Designing a minibinder against a DUF6883 domain protein

The target is a DUF6883 domain-containing protein from Acidobacteriota, and the starting design is a 64-residue minibinder. Every structure and effect described here comes from computer prediction and has no experimental confirmation.

Target sequence: MEDQSRNVHPNALPNYQKAVIPRSKLEDYALNPAAKEGRHKARLFKSILGFEKSDWQKLEKVILDELPYHEAVLSGEGQYGKKYLVSLPVVGLNGNIAIVETVWIIRPETDYPSFVTPRRIRETR

Starting design: QILTLKEFKDRLEFLLEGVDGEEKMMESILEQVKKQKGKTIKVVLYVKDENGKKREYTFNVKVN

Modelled complex:
Amino acid sequence: MEDQSRNVHPNALPNYQKAVIPRSKLEDYALNPAAKEGRHKARLFKSILGFEKSDWQKLEKVILDELPYHEAVLSGEGQYGKKYLVSLPVVGLNGNIAIVETVWIIRPETDYPSFVTPRRIRETR
Amino acid sequence: QILTLKEFKDRLEFLLEGVDGEEKMMESILEQVKKQKGKTIKVVLYVKDENGKKREYTFNVKVN
Repeated sequence: MEDQSRNVHPNALPNYQKAVIPRSKLEDYALNPAAKEGRHKARLFKSILGFEKSDWQKLEKVILDELPYHEAVLSGEGQYGKKYLVSLPVVGLNGNIAIVETVWIIRPETDYPSFVTPRRIRETR
Repeated sequence: QILTLKEFKDRLEFLLEGVDGEEKMMESILEQVKKQKGKTIKVVLYVKDENGKKREYTFNVKVN
């Protein structure tokens, strides 16, 4: 069965090949059930997609692998950079799929996007 | 530039997004700023960025 290649979205996140996700944004926040506000995201990632704190590298890979194929929408800019929103389908460790609205910042002194937060996590269906 | 309260709140939301505890931080900052009603004040914030680097931000806010 021939595998269909995916095309990079014409408005994909600028410089997505250099995108970074700081480990602490996943391990210490979005997947951390002990975080103040991050625990609410951790609960959703676990309940919807099966990601736990120790799975931060798997979540990182899934997000980075999806970046080229989705539109990035400029959501704001200011003295400290430009923010982009990228909504991504994320296949969980349990086989479920959710749309994760990821936030990225490109600071004025840099040329690469850095992950800020998963703003929203919504189960498909 | 001198910001309105609304513009300052928008800048805070941009700055603090993704910081754990951001809701309470923003509430506390805005509460303190609102106590200065009728004044133009200088607000200096230190916020750790996504790499743990402490960044300094200065705003001039007219509190209406």

The binder's first helix lays Phe14 and Leu15 against the target's Tyr80. In the following loop, binder Glu17 pairs with target Lys83 and Arg119, while binder Asp20 meets the target backbone from Lys36 to Gly38. Farther along, binder Glu50, Arg55 and Tyr57 gather around target Arg107. Each variant is made from the best design so far and compared with it.

We begin with T4S, at a binder loop threonine that has no stable contact with the target. Predicted affinity is maintained, and the starting design stays in place. Serine makes no stable contact either, so the lost methyl group seems to matter little.

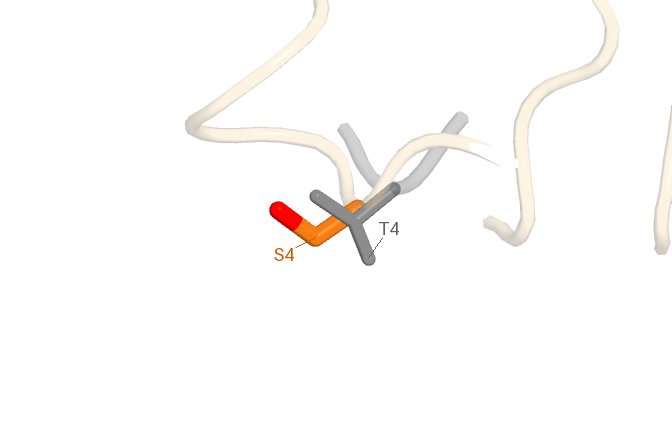
T4S, with no target residue near enough to draw; close-ups show the old side chain in gray, the new one in orange and target residues in blue. In every panel, a dashed line is a polar contact in that particular model; only those that persist from model to model count as bonds in the text.

The next variant combines F14L and E17Y. Binder Phe14 rests against target Gly76, Tyr80 and Lys83, and binder Glu17 adds contact with target Val103 and Thr117 to its salt bridges. As a result of these edits, predicted affinity decreases sharply. No reliable bound arrangement emerges. An aromatic ring and a negative charge are removed together, so this variant cannot apportion the loss.

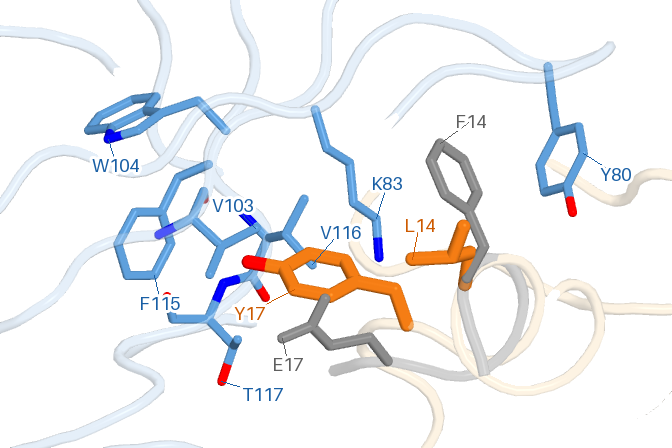
E17Y and F14L laid onto the earlier design's pose, with target Tyr80, Lys83, Val103 and Thr117.

D10N neutralizes an aspartate in the binder's first helix that makes no lasting target contact. In terms of predicted binding, it is a step backward from the best design so far. Asparagine makes no lasting contact either, and the interface does not explain the decline.

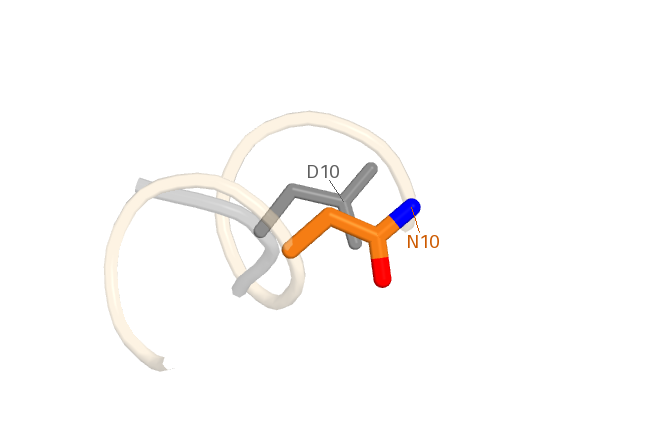
D10N, with no target residue close enough to draw.

E50D shortens a binder loop glutamate that lies against target Pro22 and Ser114 and forms a salt bridge with Arg107. If this edit is made, binding is expected to be comparable, and it is not kept. Asp50 retains only the Pro22 contact. Binder Tyr57 loses its hydrogen bond to target Arg107, while binder Glu17 gains contact with target Val116. The salt bridge itself appears dispensable here, perhaps because a negative charge remains nearby.

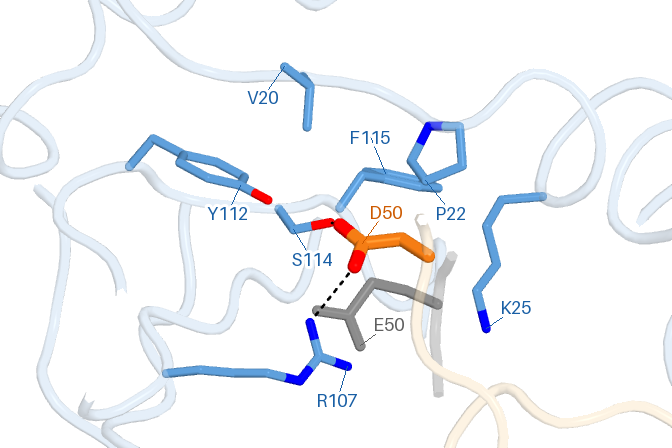
E50D with target residues including Pro22, Arg107 and Ser114.

Y57E replaces a tyrosine on the binder's second strand that leans on target Tyr80 and hydrogen-bonds to Arg107. In this variant, the modelled interaction is greatly weakened, and the binder finds no dependable placement. Since E50D loses that hydrogen bond harmlessly, the likelier cause is trading an aromatic ring for a charge beside target Tyr80.

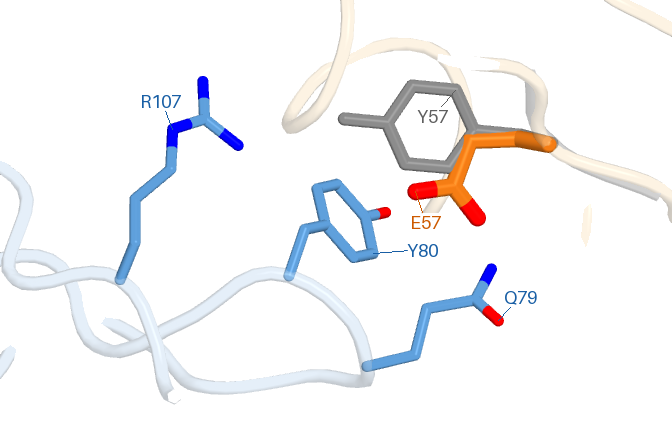
Y57E laid onto the earlier design's pose, with target Gln79, Tyr80 and Arg107.

E23R reverses a charge in the binder's second helix, where Glu23 touches the like-charged target Glu37 and makes a backbone hydrogen bond to it. Predicted affinity is about unchanged, so the edit is left behind. Arg23 keeps the backbone bond and removes the repulsion, but forms no salt bridge, and binder Gly21 loses its own bond to target Glu37. The small gains and losses may cancel.

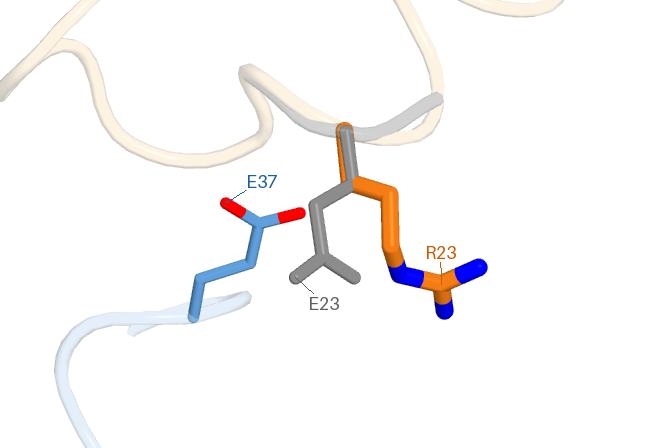
E23R beside target Glu37.

E17D and D49E come together. Binder Glu17 bridges target Lys83 and Arg119, while Asp49, on the binder's first strand, only grazes target Arg107. With these edits, computed affinity falls steeply, and no convincing complex forms. Both charges are conserved, so side-chain length is the suspect. Asp17 may fall short of its partners, although D49E could also contribute.

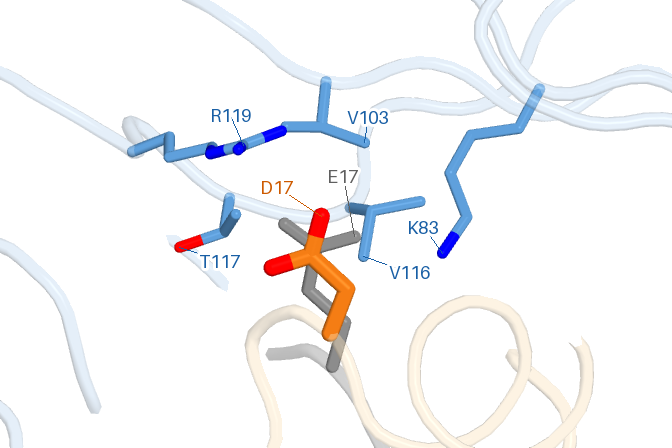
E17D with target Lys83, Val103, Val116, Thr117 and Arg119.

D20Y and R55W introduce aromatic rings. Binder Asp20 nestles against target Tyr29, Ala35 and Lys36 and hydrogen-bonds to the backbone of Lys36, Glu37 and Gly38. Binder Arg55 lies on target Arg107 and pairs with Glu109. For predicted binding, the pair is a setback. Tyr20 merely brushes target Asp28, Tyr29 and Glu37, while Trp55 covers target Arg107, Pro108 and Thr110 without the salt bridge. Binder Glu50 gains hydrogen bonds to target Tyr112 and Ser114, but these apparently cannot offset the polar contacts lost.

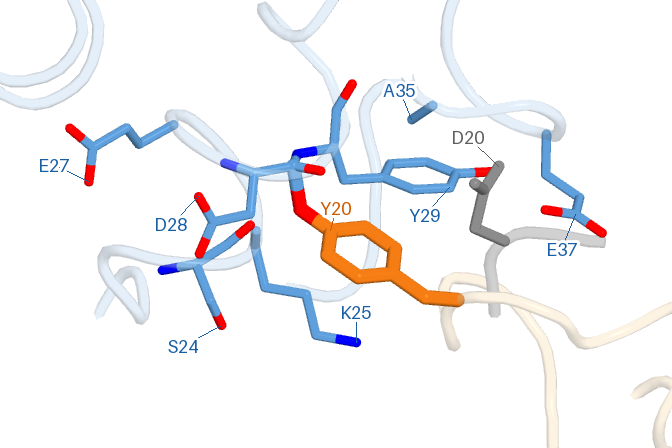
D20Y with target residues including Asp28, Tyr29, Ala35 and Glu37.

F14L now appears alone, removing the binder ring that sits against target Gly76, Tyr80 and Lys83. With this edit, binding is predicted to be far poorer, and the binder has no trustworthy placement. Leucine is hydrophobic too, so the site probably needs the broad, flat shape of phenylalanine. This edit would suffice to explain the earlier result with E17Y.

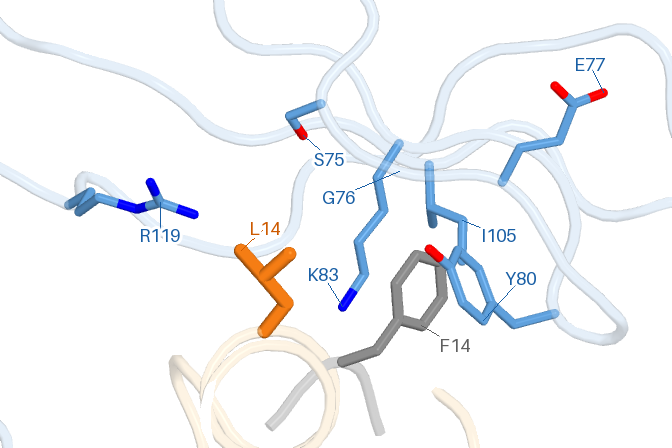
F14L with target residues including Gly76, Tyr80, Lys83 and Ile105.

E17Q changes the binder glutamate that pairs with target Lys83 and Arg119 into an amide. In this variant, the predicted interaction is severely weakened, with no well-defined complex. Glutamine has nearly the same size and reach, which suggests that the negative charge is needed between these basic side chains.

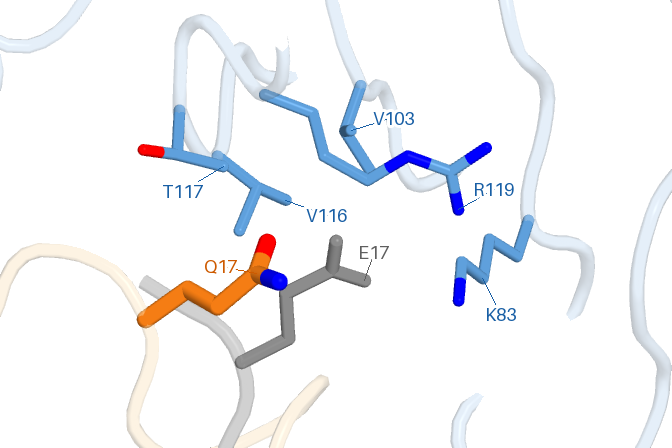
E17Q with target Lys83, Val103, Val116, Thr117 and Arg119.

F14Y and E23M alter the binder ring beside target Gly76 and Tyr80 and the binder glutamate beside target Glu37. Predicted affinity is much worse, and the bound arrangement is again uncertain. Position 23 tolerates arginine, so suspicion falls on Tyr14, whose hydroxyl may not fit against the target. Neither edit is tested alone, however.

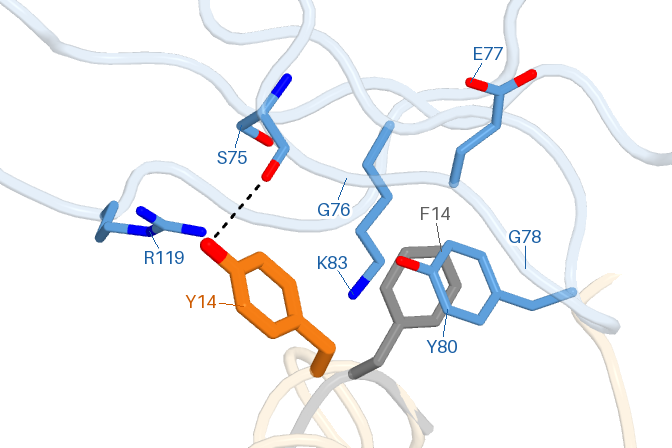
F14Y with target residues including Gly76, Glu77, Tyr80 and Lys83.

T4S returns alongside R11G. Binder Thr4 has no stable target contact, and Arg11, in the binder's first helix, just skims target Tyr80. As a result of the pair, predicted affinity increases, and this becomes the best design so far, carrying both edits forward. Gly11 still only skims Tyr80, but binder Glu17 gains contact with target Val116, and binder Glu50 now touches and hydrogen-bonds to target Tyr112. T4S alone is neutral, which points toward R11G or the combination. Removing a long, charged side chain may let the binder settle differently.

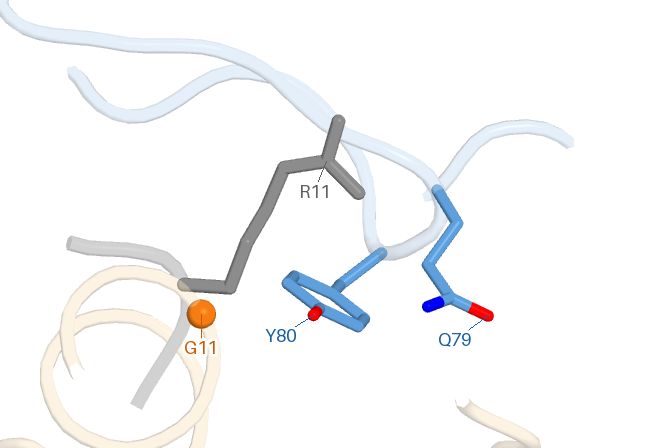
R11G near target Gln79 and Tyr80.

F14T puts a small polar residue in place of the binder ring that contacts target Gly76, Tyr80 and Lys83. In terms of modelled binding, it is a large step backward. Thr14 touches target Tyr80 and Ile105 and hydrogen-bonds to Lys83. However, binder Leu15 and Phe59 come away from Tyr80, and binder Gly18 loses its backbone bond to target Lys25. The phenyl ring seems to position its neighbors as well as fill its own site.

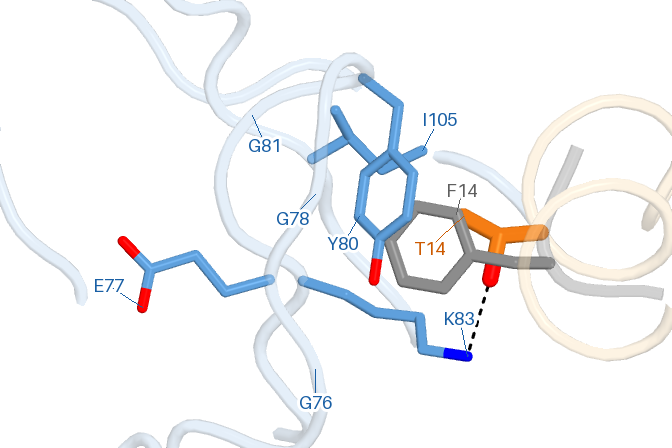
F14T with target residues including Gly76, Tyr80, Lys83 and Ile105.

E50Q is paired with R55Y. Binder Glu50 now contacts target Pro22, Tyr112 and Ser114 and pairs with Arg107, while binder Arg55 pairs with target Glu109. If both edits are made, binding is expected to be much poorer. Gln50 keeps only target Pro22, Tyr55 only target Arg107, and binder Asn51 loses a hydrogen bond to target Tyr112. Both positions give up salt bridges, and either could be responsible.

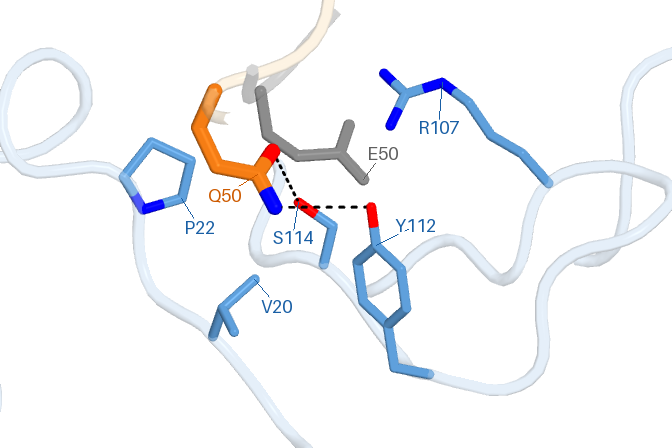
E50Q with target Val20, Pro22, Arg107, Tyr112 and Ser114.

E50Q by itself removes the binder's charge beside target Arg107 and Tyr112 while leaving binder Arg55 intact. The computed interaction is greatly weakened, and no credible complex results. This edit is therefore enough to cause a large predicted loss. Aspartate is tolerated in the starting design, so the common requirement appears to be negative charge, perhaps to offset the closely spaced target Arg107 and binder Arg55.

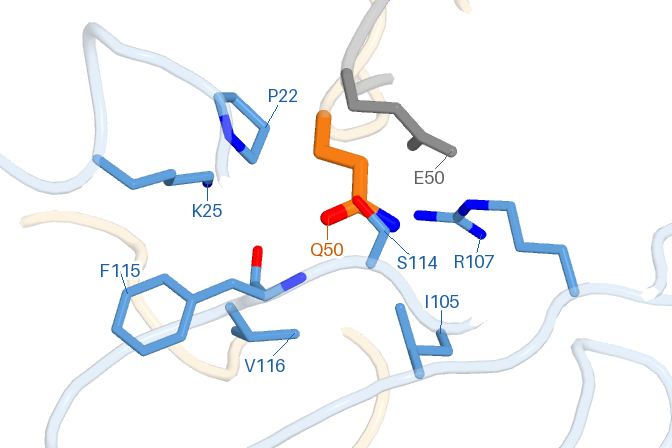
E50Q with target residues including Pro22, Lys25, Arg107 and Ser114.

D20F replaces the binder aspartate that hydrogen-bonds to the target backbone from Lys36 to Gly38. Predicted affinity is far lower. Phe20 makes only glancing contact with target Glu37, and binder Phe59 leaves target Tyr80. Backbone NH groups at the start of a helix often welcome a small carboxylate. Neither phenylalanine nor tyrosine can supply one, which plausibly explains why both lose these bonds.

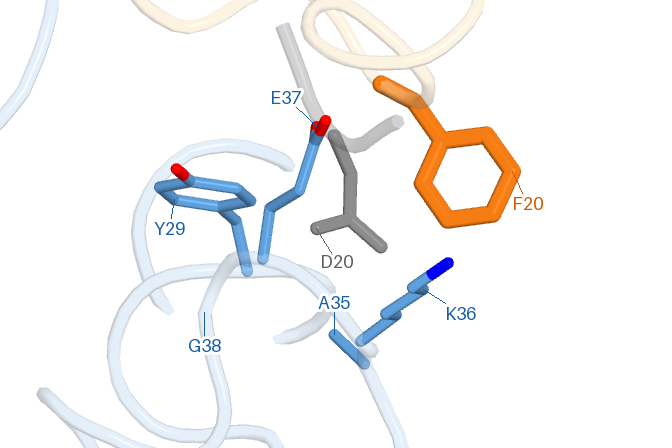
D20F with target Tyr29, Ala35, Lys36, Glu37 and Gly38.

F8L trims a residue in the binder's first helix that has no lasting target contact. With this edit, predicted affinity increases, and it is carried forward. Leu8 makes no lasting contact either, although binder Glu50 gains one with target Val20. A shift in the binder's own packing is possible, but the contacts do not establish the cause.

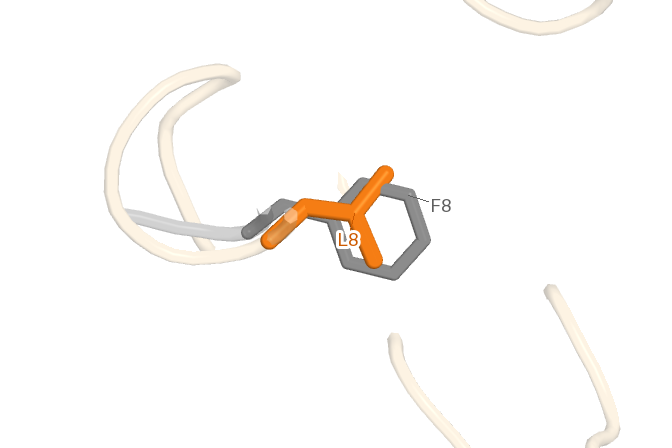
F8L, with no target residue close enough to draw.

The best design overall carries T4S, F8L and R11G. It is predicted to bind far better than the start, with a confidently modelled interface, although none of the edited positions makes a firm target contact.

Final design: QILSLKELKDGLEFLLEGVDGEEKMMESILEQVKKQKGKTIKVVLYVKDENGKKREYTFNVKVN

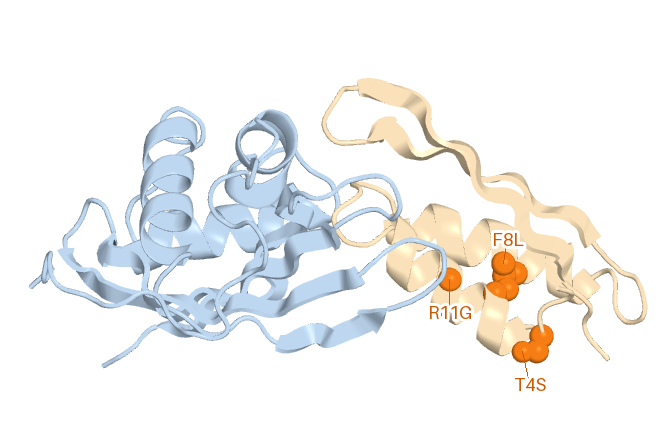
The final complex, with the target in pale blue, the binder in pale orange and the side chains that differ from the start as orange spheres.

The predictions favor a binder that keeps phenylalanine at position 14, against target Gly76, Tyr80, Lys83 and Ile105, with binder Leu15, Tyr57 and Phe59 also gathered on Tyr80. They favor glutamate at binder position 17 for target Lys83 and Arg119, aspartate at 20 for the target backbone from Lys36 to Gly38, and an acid at 50 near target Arg107. Binder position 23 looks more permissive, and Arg55 is never changed alone. They disfavor smaller residues at 14, neutral amides at 17 or 50, a bulky ring at 20, glutamate at 57 and asparagine at 10. The predicted gains come with smaller side chains at binder positions 8 and 11, while the main contact residues stay intact.